Interviewer: The target is a Parcubacteria protein containing a type IV restriction endonuclease Mrr domain: MNFLEQLTAEWYQYKGYFVRTNIKYGKNAKGKGGHSGEMDVVAYNPKTKELTHIECSTETVEKKKIEPKFQKKFYTAKENYNKIFSFSFENVKTVAIVGFHKTKNELNLGLNVEIKIIPDFIREITEELKEKNPAQDAIPESYPLLRAIQYSSFFNKN

The starting minibinder has 65 residues: MITIEEAIEQMANNPHRAAFREVQRYRRRGRLTPRVARRIARRELRRYSPEVQENFAIFVREITQ

The predicted pose of the binder on its target:
């Protein structure tokens, strides 16, 4: 699991979602131990019954390379949600957390895929956690990345 | 409907695992109620927000009906 996947998992768990990471599914036709796909992060909200499928990348590769990669991930996953998750869910939202510049918002990563540029995602987390005093409202130890962000943002918010 | 065992396999992670085991213990004894599920959430997930605790209780009700 890479850093961005772990941070995403911590953030959604912190927001009250049930989260699974690095879900491998499907096998090749011969059962040779390969998998036809993998989901980075899946977060379930039992109040809304919505699954959020999130794919993460810190790679700085060209549009030509990154678009097919994400398109394949979401396309392959599309027919597999009901095979993997047997609990009741009503819809699936797809999100890509990728890119270091605003121009990456123009990527075509799949049908109805929401893009969250990495700086915007980090800012979203920072804006919430900078208001939480670690001495009074500490992030749980099971979320070490969020704790680090809380400490950094709270004590440097001048 | 899924079982609590299936929920542990499919959606539980480290913070929820102990809470699901407690739910399972009460269910096996015929003593699981929504009130008990909320009590378990408050105790086992005490270091987590009220939202995390409430979502756990909602999910338990959903999978045990």
């Amino acid at each position: 699991m890479n850093f961005l996947e772990q941070l995403t998992a911590e953030w959604y768990q912190y927001k009250g979602y049930f989260v699974r990471t690095n879900i491998k599914y499907g096998k090749n036709a011969k059962g040779k131990g390969g998998h036809s796909g993998e989901m980075d992060v899946v977060a379930y909200n039992p109040k809304t019954k919505e699954l959020t499928h999130i794919e993460c990348s810190t790679e700085t590769v060209e549009k030509k390379k990154i678009e097919p990669k994400f398109q394949k991930k979401f396309y392959t996953a599309k027919e597999n949600y009901n095979k993997i998750f047997s609990f009741s869910f009503e819809n699936v939202k797809t999100v890509a957390i990728v890119g270091f510049h605003k121009t990456k918002n123009e990527l075509n990563l799949g049908l109805n895929v929401e893009i969250k540029i990495i700086p915007d995602f980090i800012r979203e987390i920072t804006e919430e956690l900078k208001e939480k005093n670690p001495a009074q409202d500490a992030i749980p130890e099971s979320y070490p990345l969020l704790r680090a962000i809380q400490y950094s943002s709270f004590f440097n918010k001048n | 409907m899924i079982t609590i065992e299936e929920a542990i396999e499919q959606m539980a992670n480290n913070p929820h695992r102990a809470a699901f085991r407690e739910v399972q213990r009460y269910r096996r004894r015929g003593r699981l109620t929504p009130r008990v599920a909320r009590r378990i959430a408050r105790r086992e997930l005490r270091r987590y927000s009220p939202e995390v605790q409430e979502n756990f209780a909602i999910f338990v009700r959903e999978i045990t009906q």

Where does it sit?

Designer: On a patch around the target's F18, F87 and P46, with R20 and K47 nearby. All structures and outcomes here are computed, not measured. Residues written like F18 are the target's unless I say otherwise; positions are the binder's.

Interviewer: Take T to S at position 3, a loop residue with no lasting target contact. Does the variant gain or lose affinity?

Designer: Neither; predicted affinity is about unchanged. Serine makes no lasting contact either, and the starting design remains the reference.

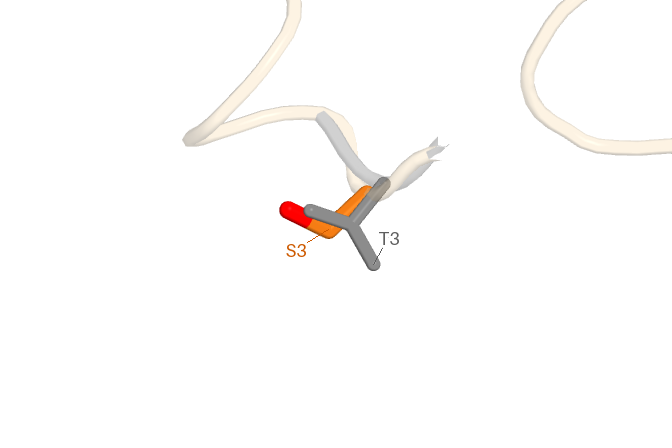
T to S at position 3, with no target residue nearby; close-ups show old side chains gray, new ones orange and target residues blue. Dashes in these pictures mark polar contacts in a single prediction; the text goes by what most predictions agree on, which may be fewer bonds.

Interviewer: Position 56, in helix 4, packs against F18. Can I order F to M without losing binding?

Designer: No, predicted binding drops sharply. Methionine still reaches F18, but a flexible chain probably supports that ring less well than another ring does.

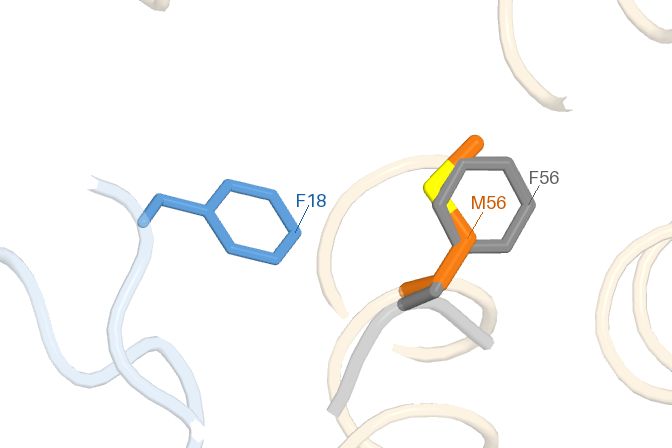
F to M at position 56, beside F18.

Interviewer: Categorise H to K at position 16, in helix 2, also against F18.

Designer: Strongly affinity-reducing, as modelled. Lysine keeps that contact and position 52 gains G16, but a long, charged chain may suit the aromatic surface poorly.

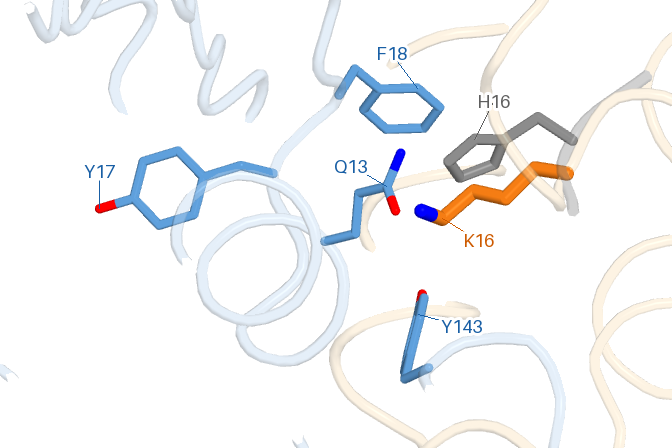
H to K at position 16, with Q13, Y17, F18 and Y143.

Interviewer: Position 59, in helix 4, touches F18, Y44, P46 and F87. Does F to L improve recognition?

Designer: No, predicted recognition worsens. Leucine keeps only F18, so the smaller side chain seems to underfill the patch in this pose.

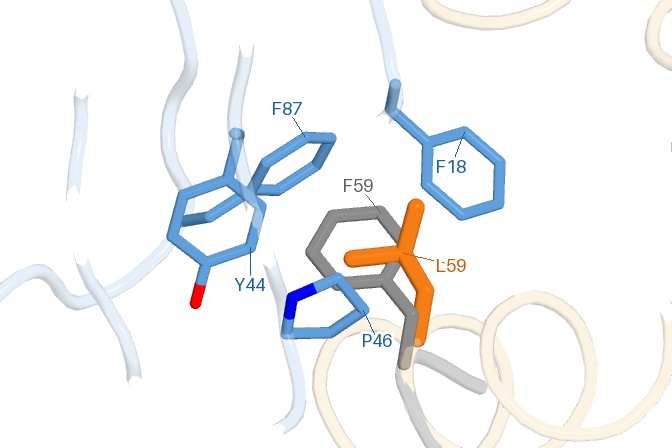
F to L at position 59, with F18, Y44, P46 and F87.

Interviewer: Pair that mutation with Q to E at position 10, in helix 1, which hydrogen-bonds to R20 and S86. Is binding compromised?

Designer: Yes, it is predicted to weaken. Glutamate forms a salt bridge with R20 but loses S86, and leucine misses Y44. Position 62 trades its Y44 hydrogen bond for a salt bridge with K49. The new charge pairs apparently don't compensate.

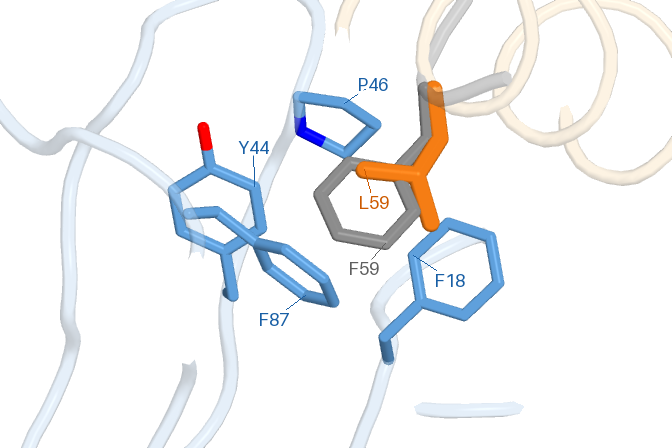
F to L at position 59 in the double variant, with F18, Y44, P46 and F87.

Interviewer: And Q to E at position 10 alone: gain or loss?

Designer: A predicted loss. Glutamate touches F85 and hydrogen-bonds to S86 but leaves R20, perhaps stranding its charge without a partner.

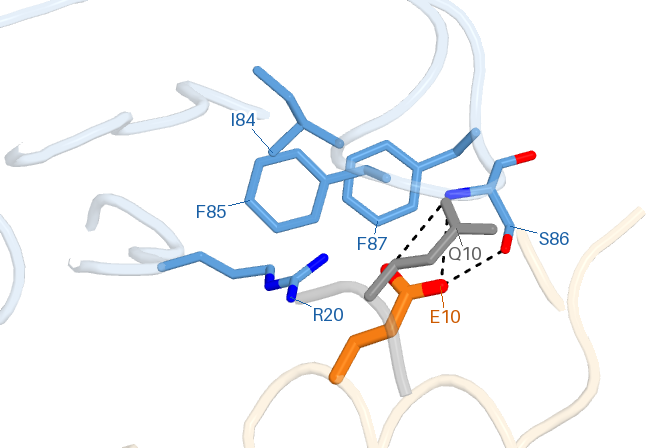
Q to E at position 10, with R20, I84, F85, S86 and F87.

Interviewer: Loop position 11 lies against F18 and F87. Could I safely order M to Q there, with F to L at position 59?

Designer: Yes, binding is expected to improve, and this becomes the reference. The pose shifts: glutamine hydrogen-bonds to Q13 and the V19 backbone while touching F18, and leucine covers F18, Y44 and P46. The binder's first two residues gain contacts too. Since leucine alone does worse, glutamine probably drives the gain by anchoring the new pose.

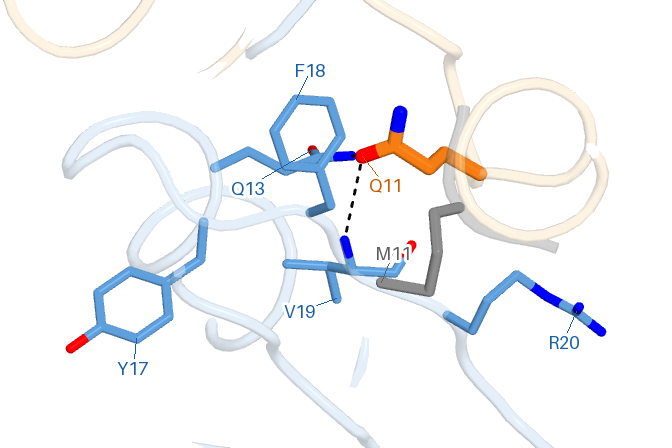
M to Q at position 11, old binder overlaid on the new pose, with Q13, Y17, F18, V19 and R20.

Interviewer: How would you class H to Y at position 16, still against F18?

Designer: Heavily affinity-reducing in the prediction. Tyrosine keeps F18 and hydrogen-bonds to the G16 backbone, but position 2 loses I23 and I84. Accommodating the larger ring may disturb that distant anchor.

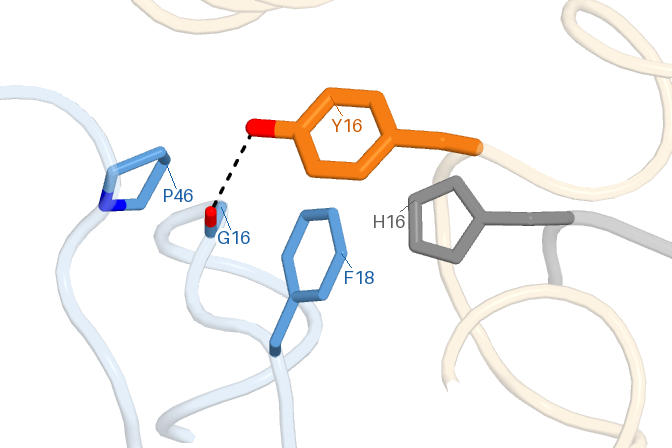
H to Y at position 16, with G16, F18 and P46.

Interviewer: Does recognition improve with Q to Y at position 11 and H to L at position 16? Both touch F18, and glutamine bonds to Q13 and V19.

Designer: No, modelled recognition is far worse. Leucine retains F18, while tyrosine bonds to T21 instead of Q13 and V19. Losing those bonds may hurt, but the mutations can't be separated.

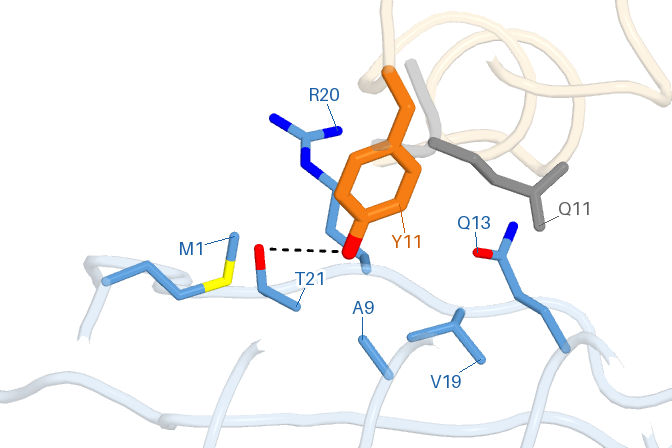
Q to Y at position 11, old binder overlaid on the new pose, with the target's M1, A9, Q13, V19, R20 and T21.

Interviewer: Position 58, in helix 4, rests on P46 and K47. Does I to Q compromise binding?

Designer: Yes, severely, by prediction. Glutamine holds neither contact, and position 51 loses its salt bridge with K47. Proline and lysine's hydrocarbon stem likely want a nonpolar neighbor.

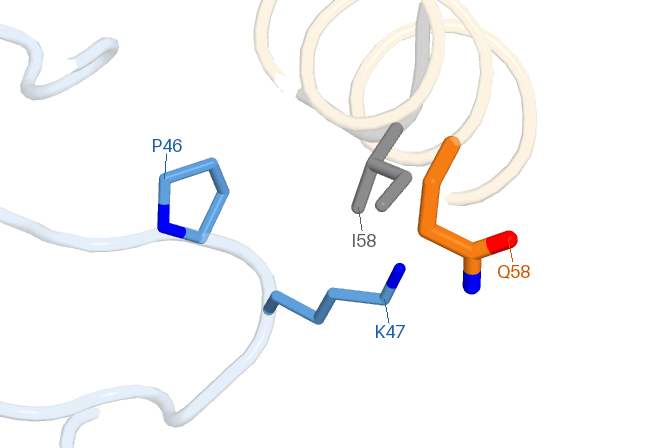
I to Q at position 58, with P46 and K47.

Interviewer: Does Q to L at position 11, replacing the partner of Q13, F18 and V19, raise or lower affinity?

Designer: It lowers predicted affinity. Leucine packs against F18 and F85, the pose shifts, and the binder's N-terminus loses contacts. That suggests glutamine's hydrogen bonds matter more than added hydrophobic surface.

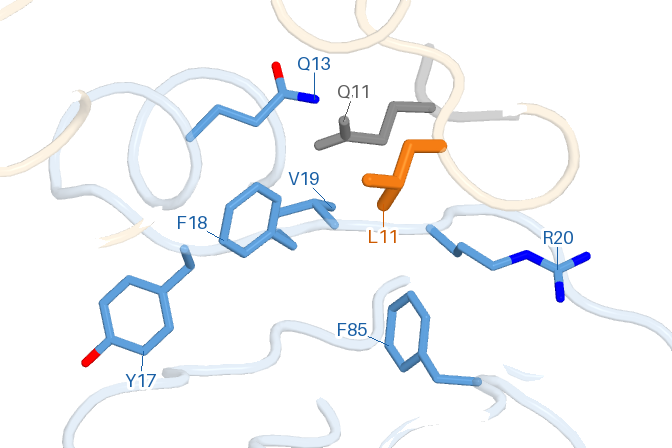
Q to L at position 11, with Q13, Y17, F18, V19, R20 and F85.

Interviewer: Loop position 2 packs against I23, I84 and F85, and pairs its backbone with I84 and S86. Is I to V safe to order?

Designer: No, expect much weaker binding. The backbone pairing survives, but valine touches R20 instead of those three hydrophobic residues. One carbon shorter, it probably can't fill the space.

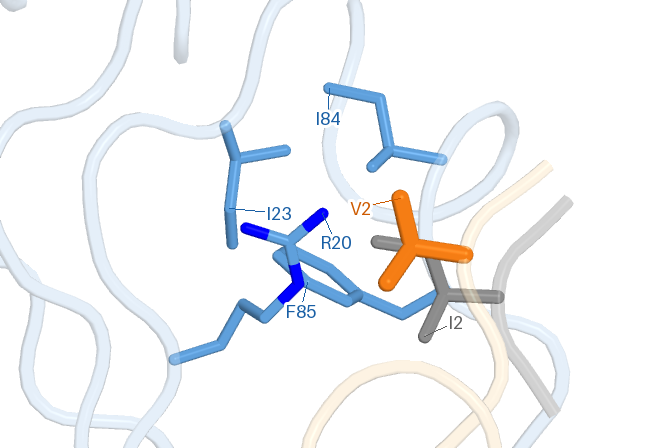
I to V at position 2, with R20, I23, I84 and F85.

Interviewer: Categorise T to R at position 3, which now grazes S86 and F87.

Designer: Computed as sharply affinity-reducing. Arginine only brushes S86, and position 2 loses I23. These small changes don't readily explain so large a drop.

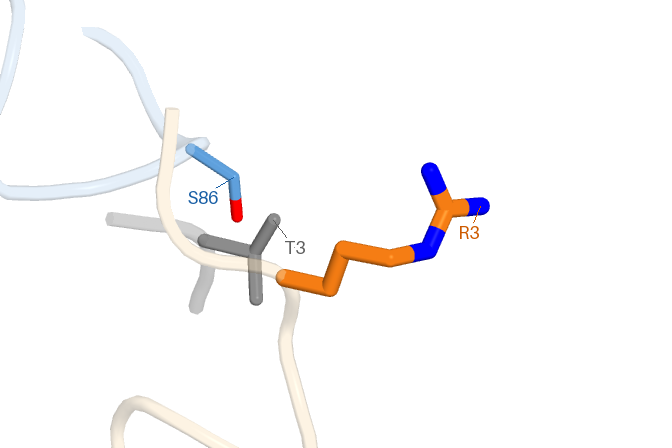
T to R at position 3, beside S86.

Interviewer: Combine Q to E at position 10, now bonded to and packed against R20, with I to L at position 63, which has no lasting target contact. Better recognition?

Designer: Yes, predicted recognition improves, making this the reference. Glutamate lies against R20, and leucine stays off the target. Charge complementarity or better packing within the binder could contribute, but neither mutation is isolated in this background.

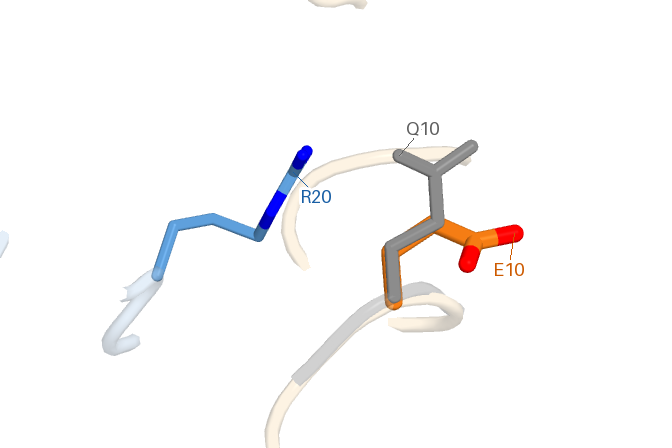
Q to E at position 10, beside R20.

Interviewer: Try I to S at position 2, with its packing and backbone bonds around I84, plus I to F at position 4, which touches F87. Does binding suffer?

Designer: Yes, greatly, in the model. Neither new residue holds a contact, the pose shifts, and position 1 loses K83, I84 and S86. The N-terminal anchor seems to come loose, through either mutation or both.

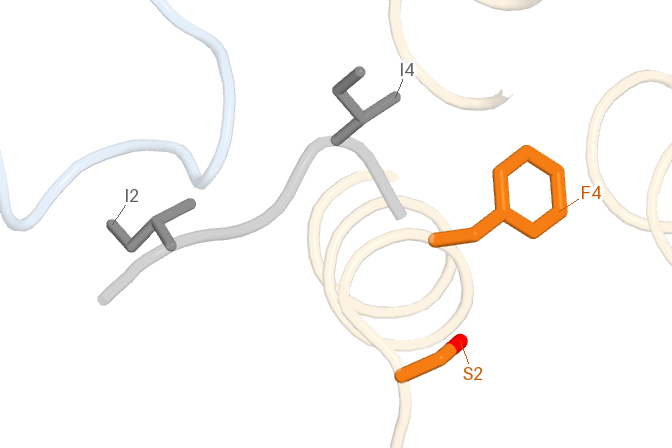
I to S at position 2 and I to F at position 4, old binder overlaid on the new pose, with no target residue nearby.

Interviewer: Position 7, in helix 1, touches F87. Does A to V gain or lose affinity?

Designer: It gains predicted affinity and becomes the reference. Valine keeps F87 and adds F18 and R20, its two extra methyl groups plausibly filling a gap between them.

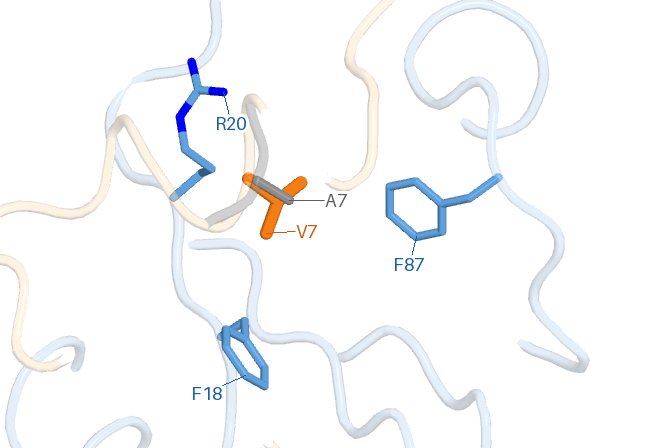
A to V at position 7, with F18, R20 and F87.

Interviewer: Could I order H to K at position 16, against F18, with I to T at position 58, against P46 and K47?

Designer: No, predicted binding falls steeply. No reliable pose emerges, so I can't describe contacts, though both positions have already responded badly to substitution.

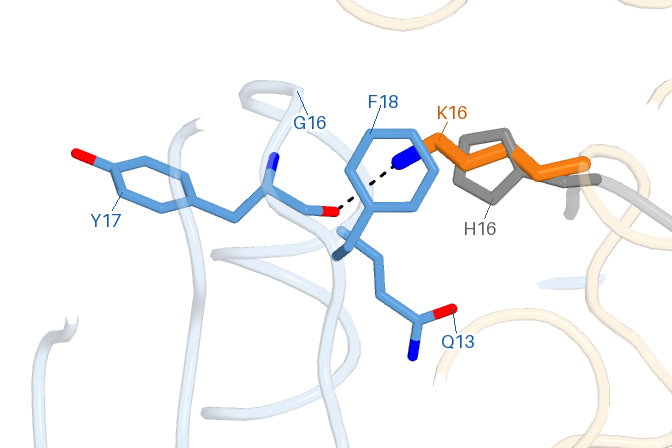
H to K at position 16, with Q13, G16, Y17 and F18.

Interviewer: Classify that same lysine mutation with T to S at position 3, which skims S86 and F87.

Designer: Predicted to be strongly affinity-reducing, again with an uncertain pose. Lysine is the likelier cause: in the starting design it hurts alone, whereas serine is neutral.

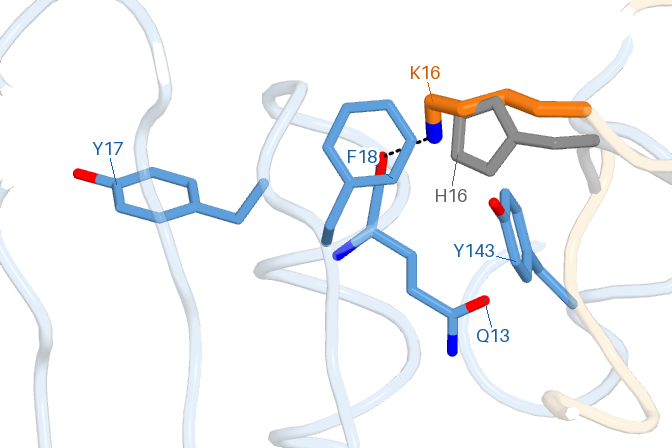
H to K at position 16, paired with serine at position 3, near Q13, Y17, F18 and Y143.

Interviewer: Position 52 grazes Q13, Y14 and G16; position 54 packs and forms a salt bridge with K47. Do V to L at 52 and E to R at 54 improve recognition?

Designer: No, computed recognition worsens greatly. Leucine settles against G16, but arginine loses the target. Reversing the charge beside K47 is a plausible cause, though leucine may share the blame.

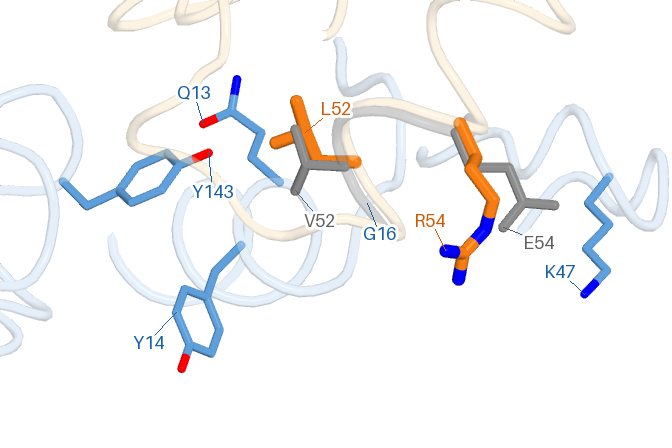
V to L at position 52 and E to R at position 54, with Q13, Y14, G16, K47 and Y143.

Interviewer: Which design is best overall?

Designer: The one carrying the binder's V7, E10, Q11, L59 and L63. It is predicted to bind far better than the start, with a confidently modelled interface: MITIEEVIEEQANNPHRAAFREVQRYRRRGRLTPRVARRIARRELRRYSPEVQENFAILVRELTQ

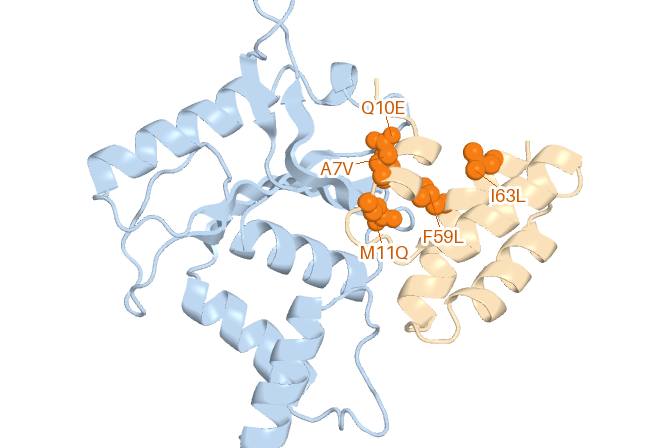
The final complex, target pale blue and binder pale orange, with side chains that differ from the start as orange spheres.

Interviewer: What does this target want from a binder?

Designer: The predictions favor surrounding F18 with well-fitted side chains: valine at 7, histidine at 16, phenylalanine at 56, and leucine at 59 when accompanied by glutamine at 11, which bonds to Q13 and the V19 backbone. They favor isoleucine at 2 for the patch around I84, and at 58 for P46 and K47. In the final model, glutamates at 10 and 54 form salt bridges with R20 and K47, though the one at 10 does poorly in the starting background.

They argue against shrinking position 2, replacing histidine 16, putting arginine at 3, making 11 hydrophobic or 58 polar and, less certainly, placing positive charge beside K47.